# Interface edits in a minibinder against a Brucella phage ABA sandwich protein

The target was a phage ABA sandwich domain-containing protein from Brucella.

Target sequence, possibly a single domain of the protein: MTTICRSDLITRLSKLDAPDREVDAEIMSLFYVRGKRHIGAYMENDFGIDEPVDSDVWIDPKTDRWVSTSAHCFTASVEAAIALAERELPGWHWQVDKCGAVLRSGHALFSTDHSTPAIALCIALLRAKEASHAD

Starting minibinder sequence: NPFEVTSEELEAGFQFIRELLENRSDDGDAPLVKAFIKTFKKVLNQPSISDEERSQLKEIIRELQ

A model of the two together, with the target as the first chain:
């Protein structure tokens, strides 16, 4: 699996003209971890004992709990993009409309123009995170 | 102690199966769906589940079958 950095992903997002599930997975991989977890189902083994069934899921490293089976629809859903921004930049103000997105906190401001509001917010978020980790 | 599923496990199962059904395009997931049906039917017999959880279980089992 190839590791992608934030700047490469921002470039890809900027070039999108529509939502993209592969890009959603790449965004997901920046903030979440893929792993196996018990999913609430059990199966009997050869000895008649119920054993938990594990499946590959996305895990929140902050809670160590799984959140979803597939990447969230960050590039298609403004709600998903907002939730990510609120999780990763608590207390920041966000604005989205049909022309773009803004993220700001105090003197920090990240504004992105894009015809898809969810994509605009994803770009703004990644730029804000990149600036916060200035090294 | 007989087999028991916690409320947290049950909610995880509901979430997982909901996502599975939304993304399902064929019967490639049949063994996993079978495991959930069997698990949920066993859970219906647990005295510790709430009336709301019992209702959700009955509905989901119906949808899976």
């Amino acid at each position: 699996m190839t590791t992608i950095c934030r700047s490469d992903l921002i470039t890809r997002l900027s070039k999108l003209d529509a939502p993209d599930r592969e890009v959603d997975a790449e965004i997901m991989s920046l903030f979440y971890v893929r792993g196996k977890r018990h999913i609430g189902a059990y199966m009997e083994n050869d000895f008649g004992i119920d054993e938990p069934v594990d499946s590959d899921v996305w895990i929140d490293p902050k809670t160590d709990r799984w959140v979803s089976t597939s990447a969230h629809c960050f590039t298609a859903s403004v709600e998903a993009a907002i939730a990510l921004a609120e999780r990763e930049l608590p207390g920041w103000h966000w604005q989205v409309d049909k022309c773009g997105a803004v993220l700001r906190s105090g003197h920090a401001l990240f504004s992105t123009d894009h015809s898809t509001p969810a994509i605009a917010l994803c770009i703004a978020l990644l730029r804000a995170k990149e600036a916060s980790h200035a090294d | 102690n007989p087999f028991e599923v916690t409320s947290e496990e049950l909610e995880a199962g509901f979430q997982f199966i909901r996502e599975l059904l939304e993304n399902r395009s064929d019967d490639g997931d049949a063994p996993l769906v079978k495991a959930f049906i069997k698990t949920f039917k066993k859970v219906l017999n647990q005295p510790s589940i709430s009336d709301e959880e019992r209702s959700q279980l009955k509905e989901i089992i119906r949808e899976l079958q």

All structures and binding outcomes described here were predicted by a computational model, and none was measured.

## The middle of the first helix

The first mutant, Gln15→Asn/Phe16→Met, ranked far lower than the starting design, which remained the incumbent. Both positions lay in the binder's first helix. Gln15 had rested against the target's Trp66 and formed a hydrogen bond to the backbone of its Val67, while Phe16 had occupied a largely hydrophobic patch made by target residues Ile39, Ser55, Val57, Trp66 and Thr69. The model could not place the mutant on the target with confidence. Shortening the amide side chain and removing the ring could each have contributed.

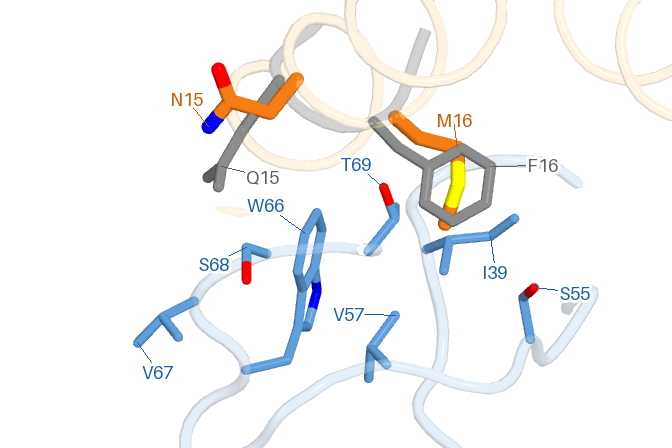
Gln15→Asn/Phe16→Met, laid onto the earlier design's pose near target Ile39, Val57, Trp66 and Val67, with old side chains in gray, new ones in orange and target residues in blue. Each close-up shows one of several predicted models, with close polar atoms joined by dashes; the text follows the consensus of the predictions, so the two can differ.

Ala12→Asp ranked higher and became the incumbent. The alanine, about a turn before Phe16 on the same binder helix, had touched only the target's Trp66. Aspartate kept that contact and added a salt bridge to the target's Arg65. The gain probably came from placing a carboxylate within reach of a positive charge that a methyl group could not engage.

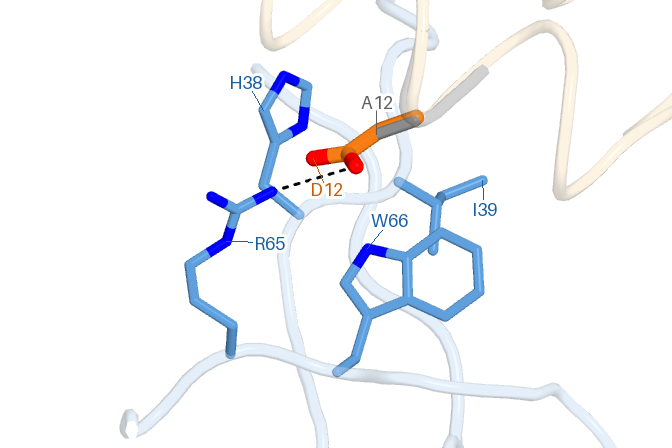
Ala12→Asp beside target His38, Ile39, Arg65 and Trp66.

With Phe16→Met alone, the binder was less likely to bind, by the model, and the edit was dropped. Methionine still met the target's Ile39, Trp66 and Thr69, but no longer reached its Ser55 or Val57. New contacts elsewhere, including a hydrogen bond from the binder's Asp12 to target Trp66, did not compensate. A flexible, narrow chain apparently covered this patch less well than a broad, rigid ring.

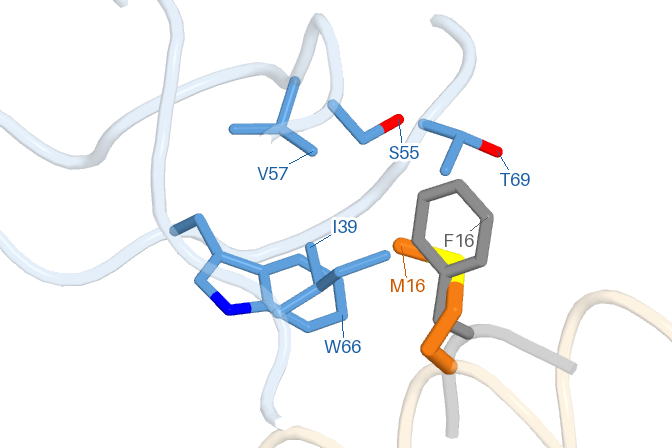
Phe16→Met among target Ile39, Ser55, Val57, Trp66 and Thr69.

Glu19→His also ranked below the incumbent. Further along the first helix, the binder's glutamate had lain against target Ser68 and Thr69, with hydrogen bonds to both the backbone and side chain of the threonine. Histidine preserved these and also touched target Trp66, so the local contacts did not explain the decline. The cost may have arisen at a distance, since binder Glu8 lost its salt bridge to target Arg65, binder Glu9 its hydrogen bond to target His38, and binder Val5 its contact with target Tyr42.

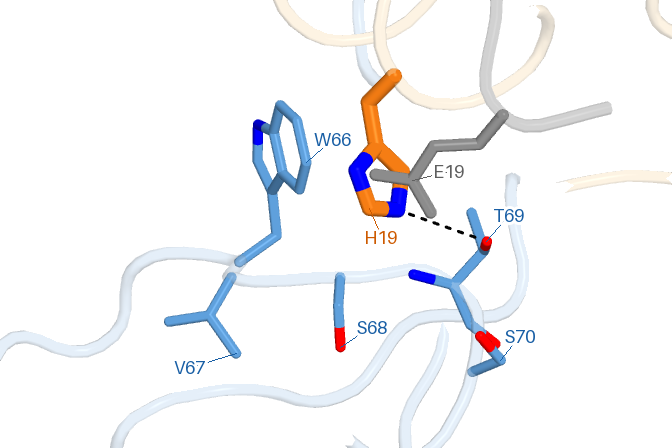
Glu19→His alongside the target segment from Trp66 to Ser70.

The mutant Phe3→Asp/Asp12→Asn ranked far lower and was discarded. Phe3, in the binder's amino-terminal loop, had leaned on target Tyr42 and Asp50, whereas aspartate found no lasting partner there and may have been repelled by Asp50. At binder position 12, asparagine touched target Ile39 and Trp66 but lacked the charge for a salt bridge to Arg65. The mutant thus gave up both an aromatic contact and an ion pair, and their separate costs could not be determined.

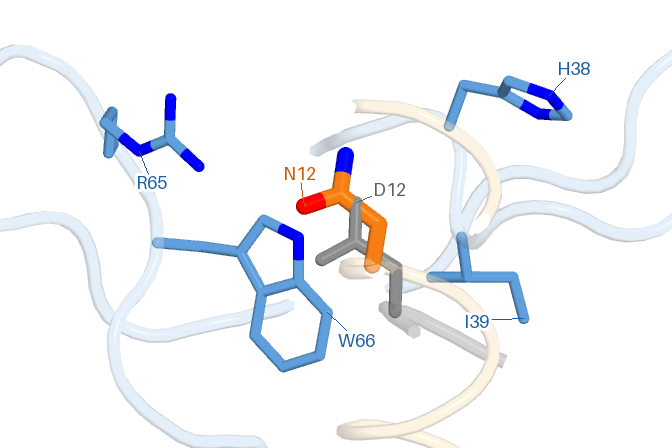
Asp12→Asn near target His38, Ile39, Arg65 and Trp66.

Phe16→Val/Lys38→Arg left the binder much less likely to bind, by the model, than the incumbent. Of the patch that phenylalanine had covered, valine reached only the target's Thr69. In the binder's second helix, arginine lay against target Met43 in place of the lysine's salt bridge to target Glu44. Binder Asp12 also lost its pairing with target Arg65, and binder Gly13 its backbone hydrogen bond to target Ile39. The small valine was a plausible cause, given the methionine result, but the arginine edit was not tested separately.

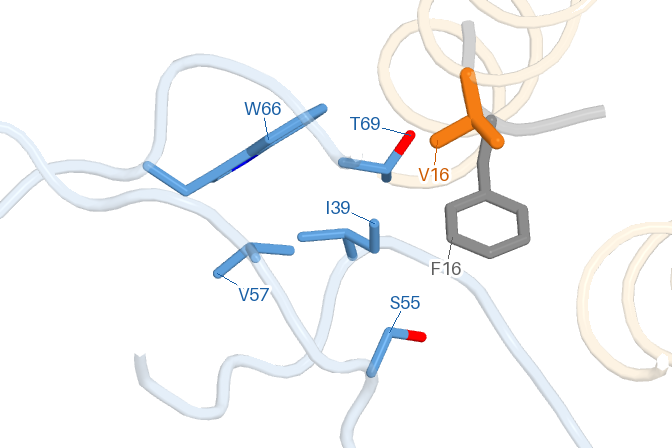
Phe16→Val with target Ile39, Ser55, Val57, Trp66 and Thr69.

The single edit Phe16→Ile ranked far below the incumbent. Like methionine, isoleucine touched target Ile39, Trp66 and Thr69 while missing Ser55 and Val57. In addition, binder Glu9 no longer rested against target His38 and Tyr42, and the salt bridge between binder Asp12 and target Arg65 disappeared. Hydrophobicity alone was therefore insufficient at this position. The series suggested that the ring's reach and flat shape helped seat the helix, and that shorter side chains branched near the backbone were especially poor substitutes.

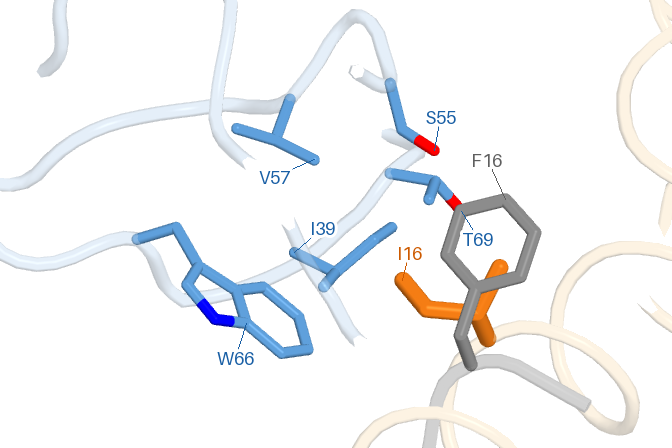
Phe16→Ile facing target Ile39, Ser55, Val57, Trp66 and Thr69.

## The second helix and its neighbours

Thr6→Ser/Phe40→Tyr ranked about level with the incumbent and was not adopted. Binder position 6, in the loop before the first helix, had no persistent contact with the target as either residue. Phe40, in the binder's second helix, had none either, and tyrosine only grazed the target's Gly40. The result was consistent with conservative edits at positions that contributed little to the interface.

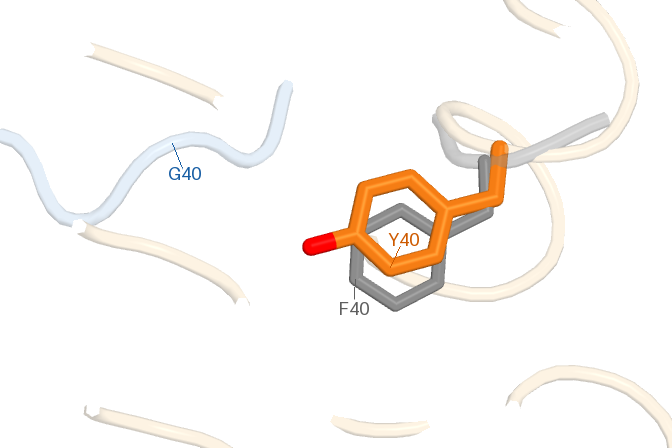
Phe40→Tyr in the binder, near the target's Gly40.

For Glu19→Phe/Ala35→Pro, the model judged binding far less likely, and the incumbent stood. No reliable bound arrangement emerged. Phenylalanine had no polar side-chain atoms with which to reproduce the glutamate's hydrogen bonds to target Thr69. Binder Ala35 had only brushed target Ala41, Tyr42 and Met43, but it sat within the second helix, where proline would remove a backbone hydrogen-bond donor and tend to introduce a kink. Either change could have disrupted the complex.

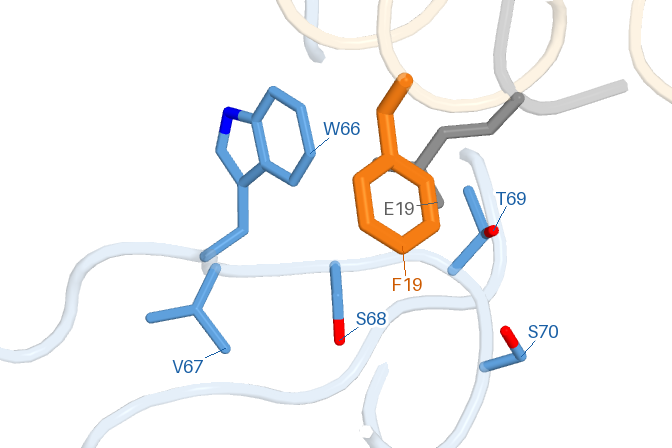
Glu19→Phe next to target Trp66, Val67, Ser68, Thr69 and Ser70.

Glu19→Gln/Phe36→Met left the ranking essentially unchanged, so the incumbent was retained. Glutamine stayed against target Ser68 and exchanged the hydrogen bonds to Thr69 for one to the backbone of target Val67. In the second helix, methionine kept the phenylalanine's contacts with target Ile39 and Ala41 and added Gly40. Unless the edits offset one another, binder position 19 did not require a charge, nor position 36 a ring. Binder Phe16 also lost touch with target Ser55, Val57 and Trp66 without a net penalty, a caution against explaining its value by any single contact.

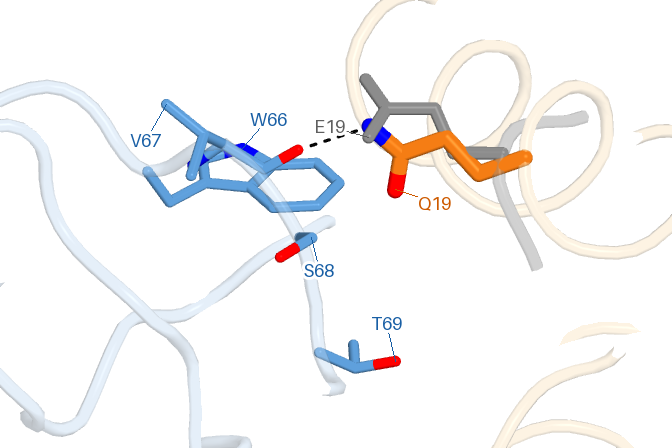
Glu19→Gln near target Trp66, Val67, Ser68 and Thr69, with the old binder laid onto the new pose.

Thr39→Val ranked far lower and was rejected. This threonine, in the binder's second helix, had sat against target Ala41 and formed a hydrogen bond to the backbone of target Tyr42. Valine, nearly the same shape but with a methyl in place of the hydroxyl, merely touched Tyr42. The salt bridges from binder Asp12 to target Arg65 and from binder Lys42 to target Glu44 were lost as well. The hydroxyl probably fixed the helix against the target strand, satisfying a backbone group that a nonpolar side chain could not.

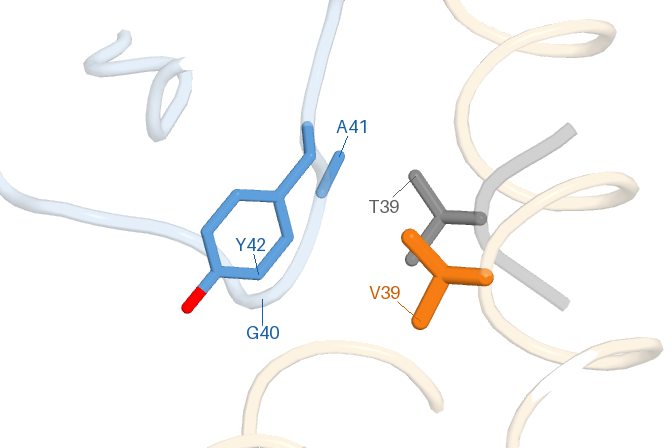
Thr39→Val in the binder, opposite target Gly40, Ala41 and Tyr42.

Glu9→Ala/Leu32→Arg was much less likely to bind, by the model, and went no further. Its position on the target was too uncertain for contacts to be assigned. Glu9, early in the binder's first helix, had lain against target His38 and Tyr42 and formed hydrogen bonds to both, which alanine could not do. Binder Leu32, in the second helix, had lightly touched target Ile39 and Val53, a nonpolar setting that would be expected to suit arginine poorly. The two possible penalties could not be separated.

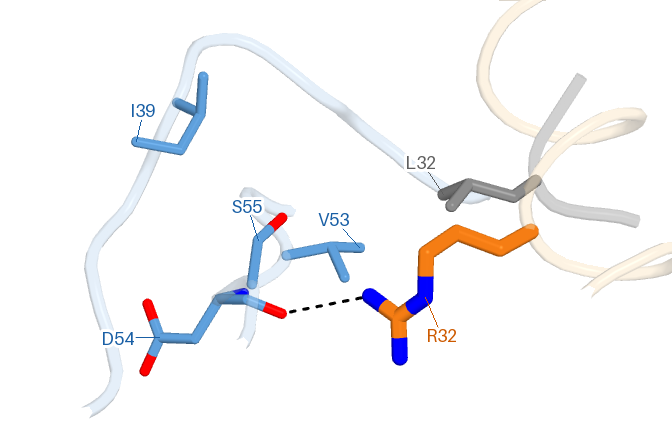
Leu32→Arg near target Ile39, Val53, Asp54 and Ser55.

Glu8→Gln/Lys38→Ser ranked higher, and both edits passed into the new incumbent. Glutamine, in the binder's first helix, remained against target Arg65 but gave up the glutamate's salt bridge. Serine, in the second helix, lost the lysine's salt bridge to target Glu44 and made no stable contact in its place. The contacts did not explain the improvement, and neither edit could be credited alone. These ion pairs may have been redundant, because binder Asp12 and Lys42 still paired with the same target residues.

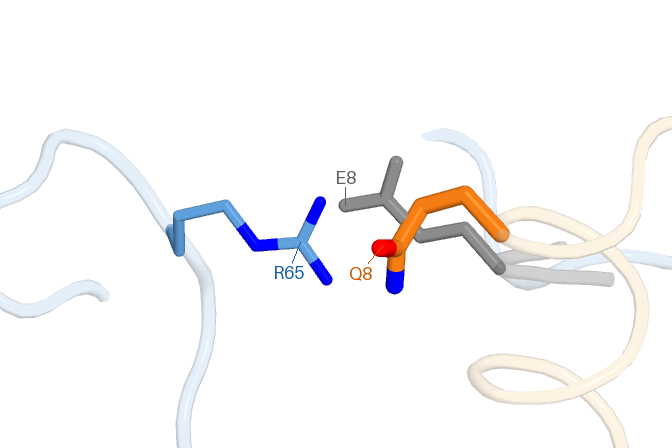
Glu8→Gln beside the target's Arg65.

## The amino-terminal loop and the helices

Glu9→Gln ranked lower than this incumbent and was set aside. Where the binder's glutamate had formed hydrogen bonds to target His38 and Tyr42, glutamine made only glancing contact with those residues and Gly40. Since the two side chains were similar in size, the difference pointed to the carboxylate, which can accept hydrogen bonds through both oxygens. The same substitution had been accommodated at binder positions 8 and 19, each time alongside another edit, so its effect appeared to depend on the partners nearby.

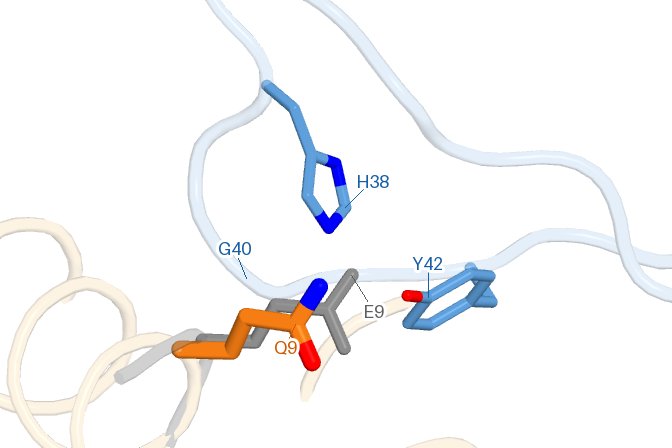
Glu9→Gln near target His38, Gly40 and Tyr42.

By the model, Asn1→Pro/Val5→Ala made binding less likely, and the pair was not kept. Both edits fell in the binder's amino-terminal loop. The first residue stayed clear of the target before and after the change. Val5 had rested against target Tyr42, and the shorter alanine lost that contact, presumably leaving the ring less well covered.

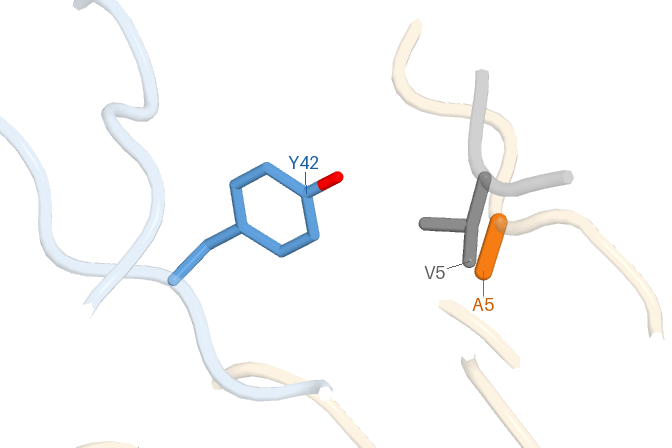
Val5→Ala next to the target's Tyr42.

Asn1→Pro on its own ranked about the same as the incumbent, which stayed in place. Again, neither asparagine nor proline engaged the target from the tip of the binder. This mutant isolated one half of the preceding pair and implicated Val5→Ala in that decline, supporting a role for the valine's hydrophobic contact with target Tyr42.

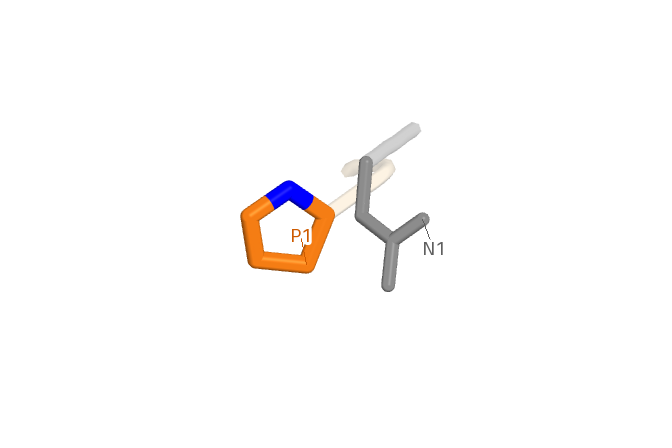
Asn1→Pro, with no target residue close enough to be drawn.

Glu9→Lys/Asp12→Leu fell far below the incumbent in rank. Lysine still touched target His38 but lost the glutamate's hydrogen bonds to it and to Tyr42. Leucine kept the contact with target Trp66 but could not form a salt bridge to Arg65, and binder Gln8 also parted from that arginine. Although their shares were unresolved, removing both carboxylates from this face of the first helix agreed with the earlier single edits, which had favored an acid at each position.

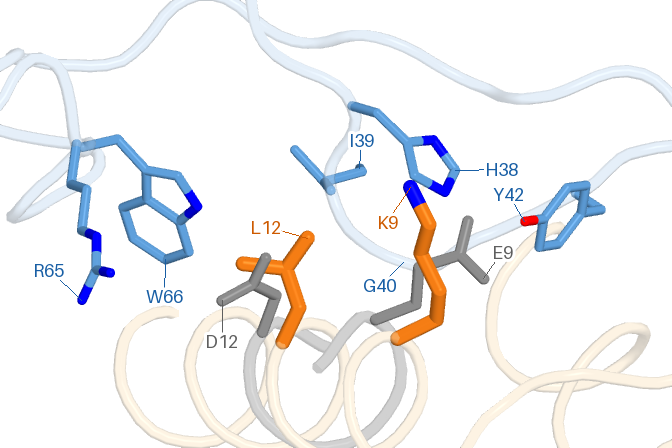
Glu9→Lys/Asp12→Leu with target His38, Ile39, Gly40, Tyr42, Arg65 and Trp66.

The mutant Phe3→Arg/Lys42→Phe ranked lower and did not displace the incumbent. Arginine in the binder's loop lost the phenylalanine's contacts with target Tyr42 and Asp50, forming no lasting ion pair despite the nearby acid. In the second helix, phenylalanine abolished the lysine's salt bridges to target Glu44 and Asp50 and gained nothing in return. Either loss may have mattered, as an aromatic contact and a complementary charge were removed together.

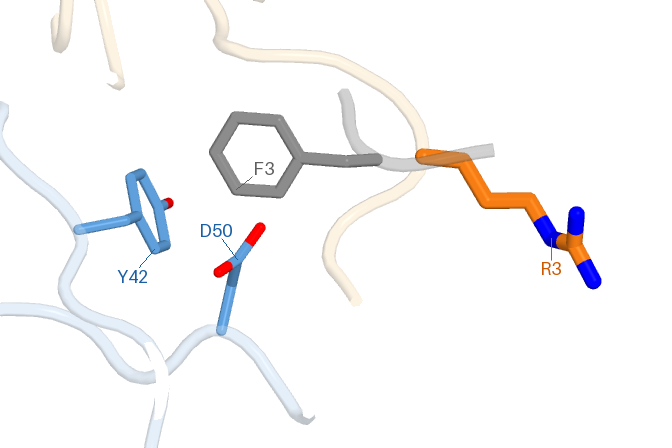
Phe3→Arg near target Tyr42 and Asp50.

Ile17→Ala/Ala30→Glu was more likely to bind, by the model, and became the incumbent. Binder position 17 lay in the first helix and position 30 in the second, and neither made sustained contact with the target before or after editing. The contacts therefore offered no explanation. An indirect effect on how the helices sat together, or on the binder's surface charge, was possible, but the gain could not be assigned to either edit.

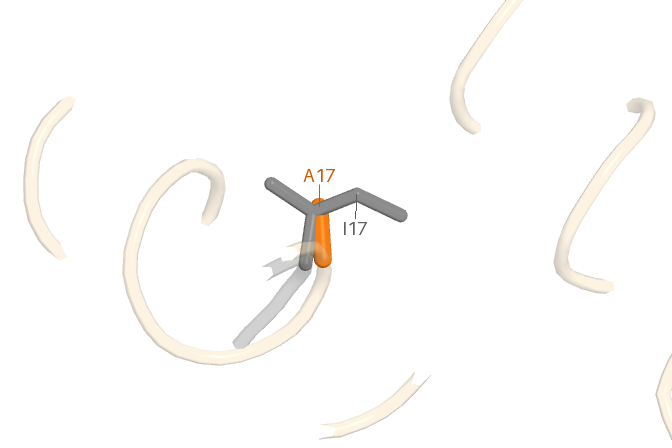
Ile17→Ala, with no target residue near enough to be shown.

## The resulting interface

The best design overall carried Glu8→Gln/Ala12→Asp/Ile17→Ala/Ala30→Glu/Lys38→Ser. It ranked far higher than the starting design, and its interface was predicted with confidence.

Final minibinder sequence: NPFEVTSQELEDGFQFARELLENRSDDGDEPLVKAFISTFKKVLNQPSISDEERSQLKEIIRELQ

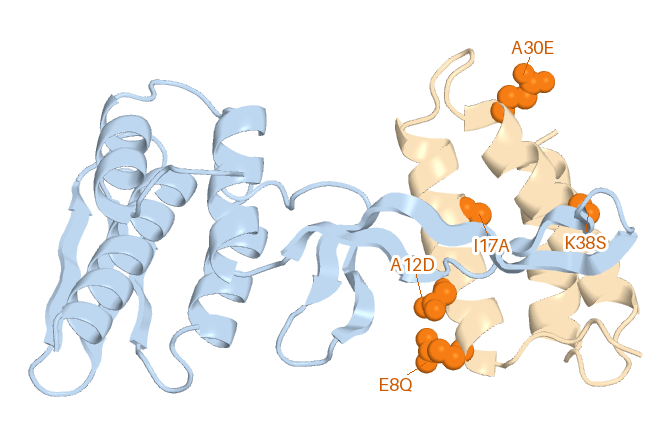
The whole final complex, with the target in pale blue, the binder in pale orange and the side chains that differ from the start as orange spheres.

Against this target, the predictions favored a first helix with phenylalanine at binder position 16, covering the patch around target Ile39, Val57 and Trp66. They also favored two acids on that helix, Glu9 for hydrogen bonds to target His38 and Tyr42, and Asp12 for a salt bridge to target Arg65. On the second helix they favored the hydroxyl of Thr39, directed at the backbone of target Tyr42, and in the loop a hydrophobic Val5 against that tyrosine's side.

Support was less direct for keeping binder Phe3 against target Tyr42, Gln15 beside target Trp66 and Val67, and Lys42 between target Glu44 and Asp50, because these were changed only in pairs. Binder position 19 appeared to accept glutamate or glutamine, though histidine ranked lower, and position 36 accepted phenylalanine or methionine against target Ile39 and Ala41. The salt bridges at binder positions 8 and 38 were dispensable.

The predictions weighed against aliphatic replacements for binder Phe16, neutralizing Glu9 or Asp12, removing the Thr39 hydroxyl and shortening Val5. More tentatively, they discouraged a charged residue at binder position 3, arginine at position 32 and proline within the second helix.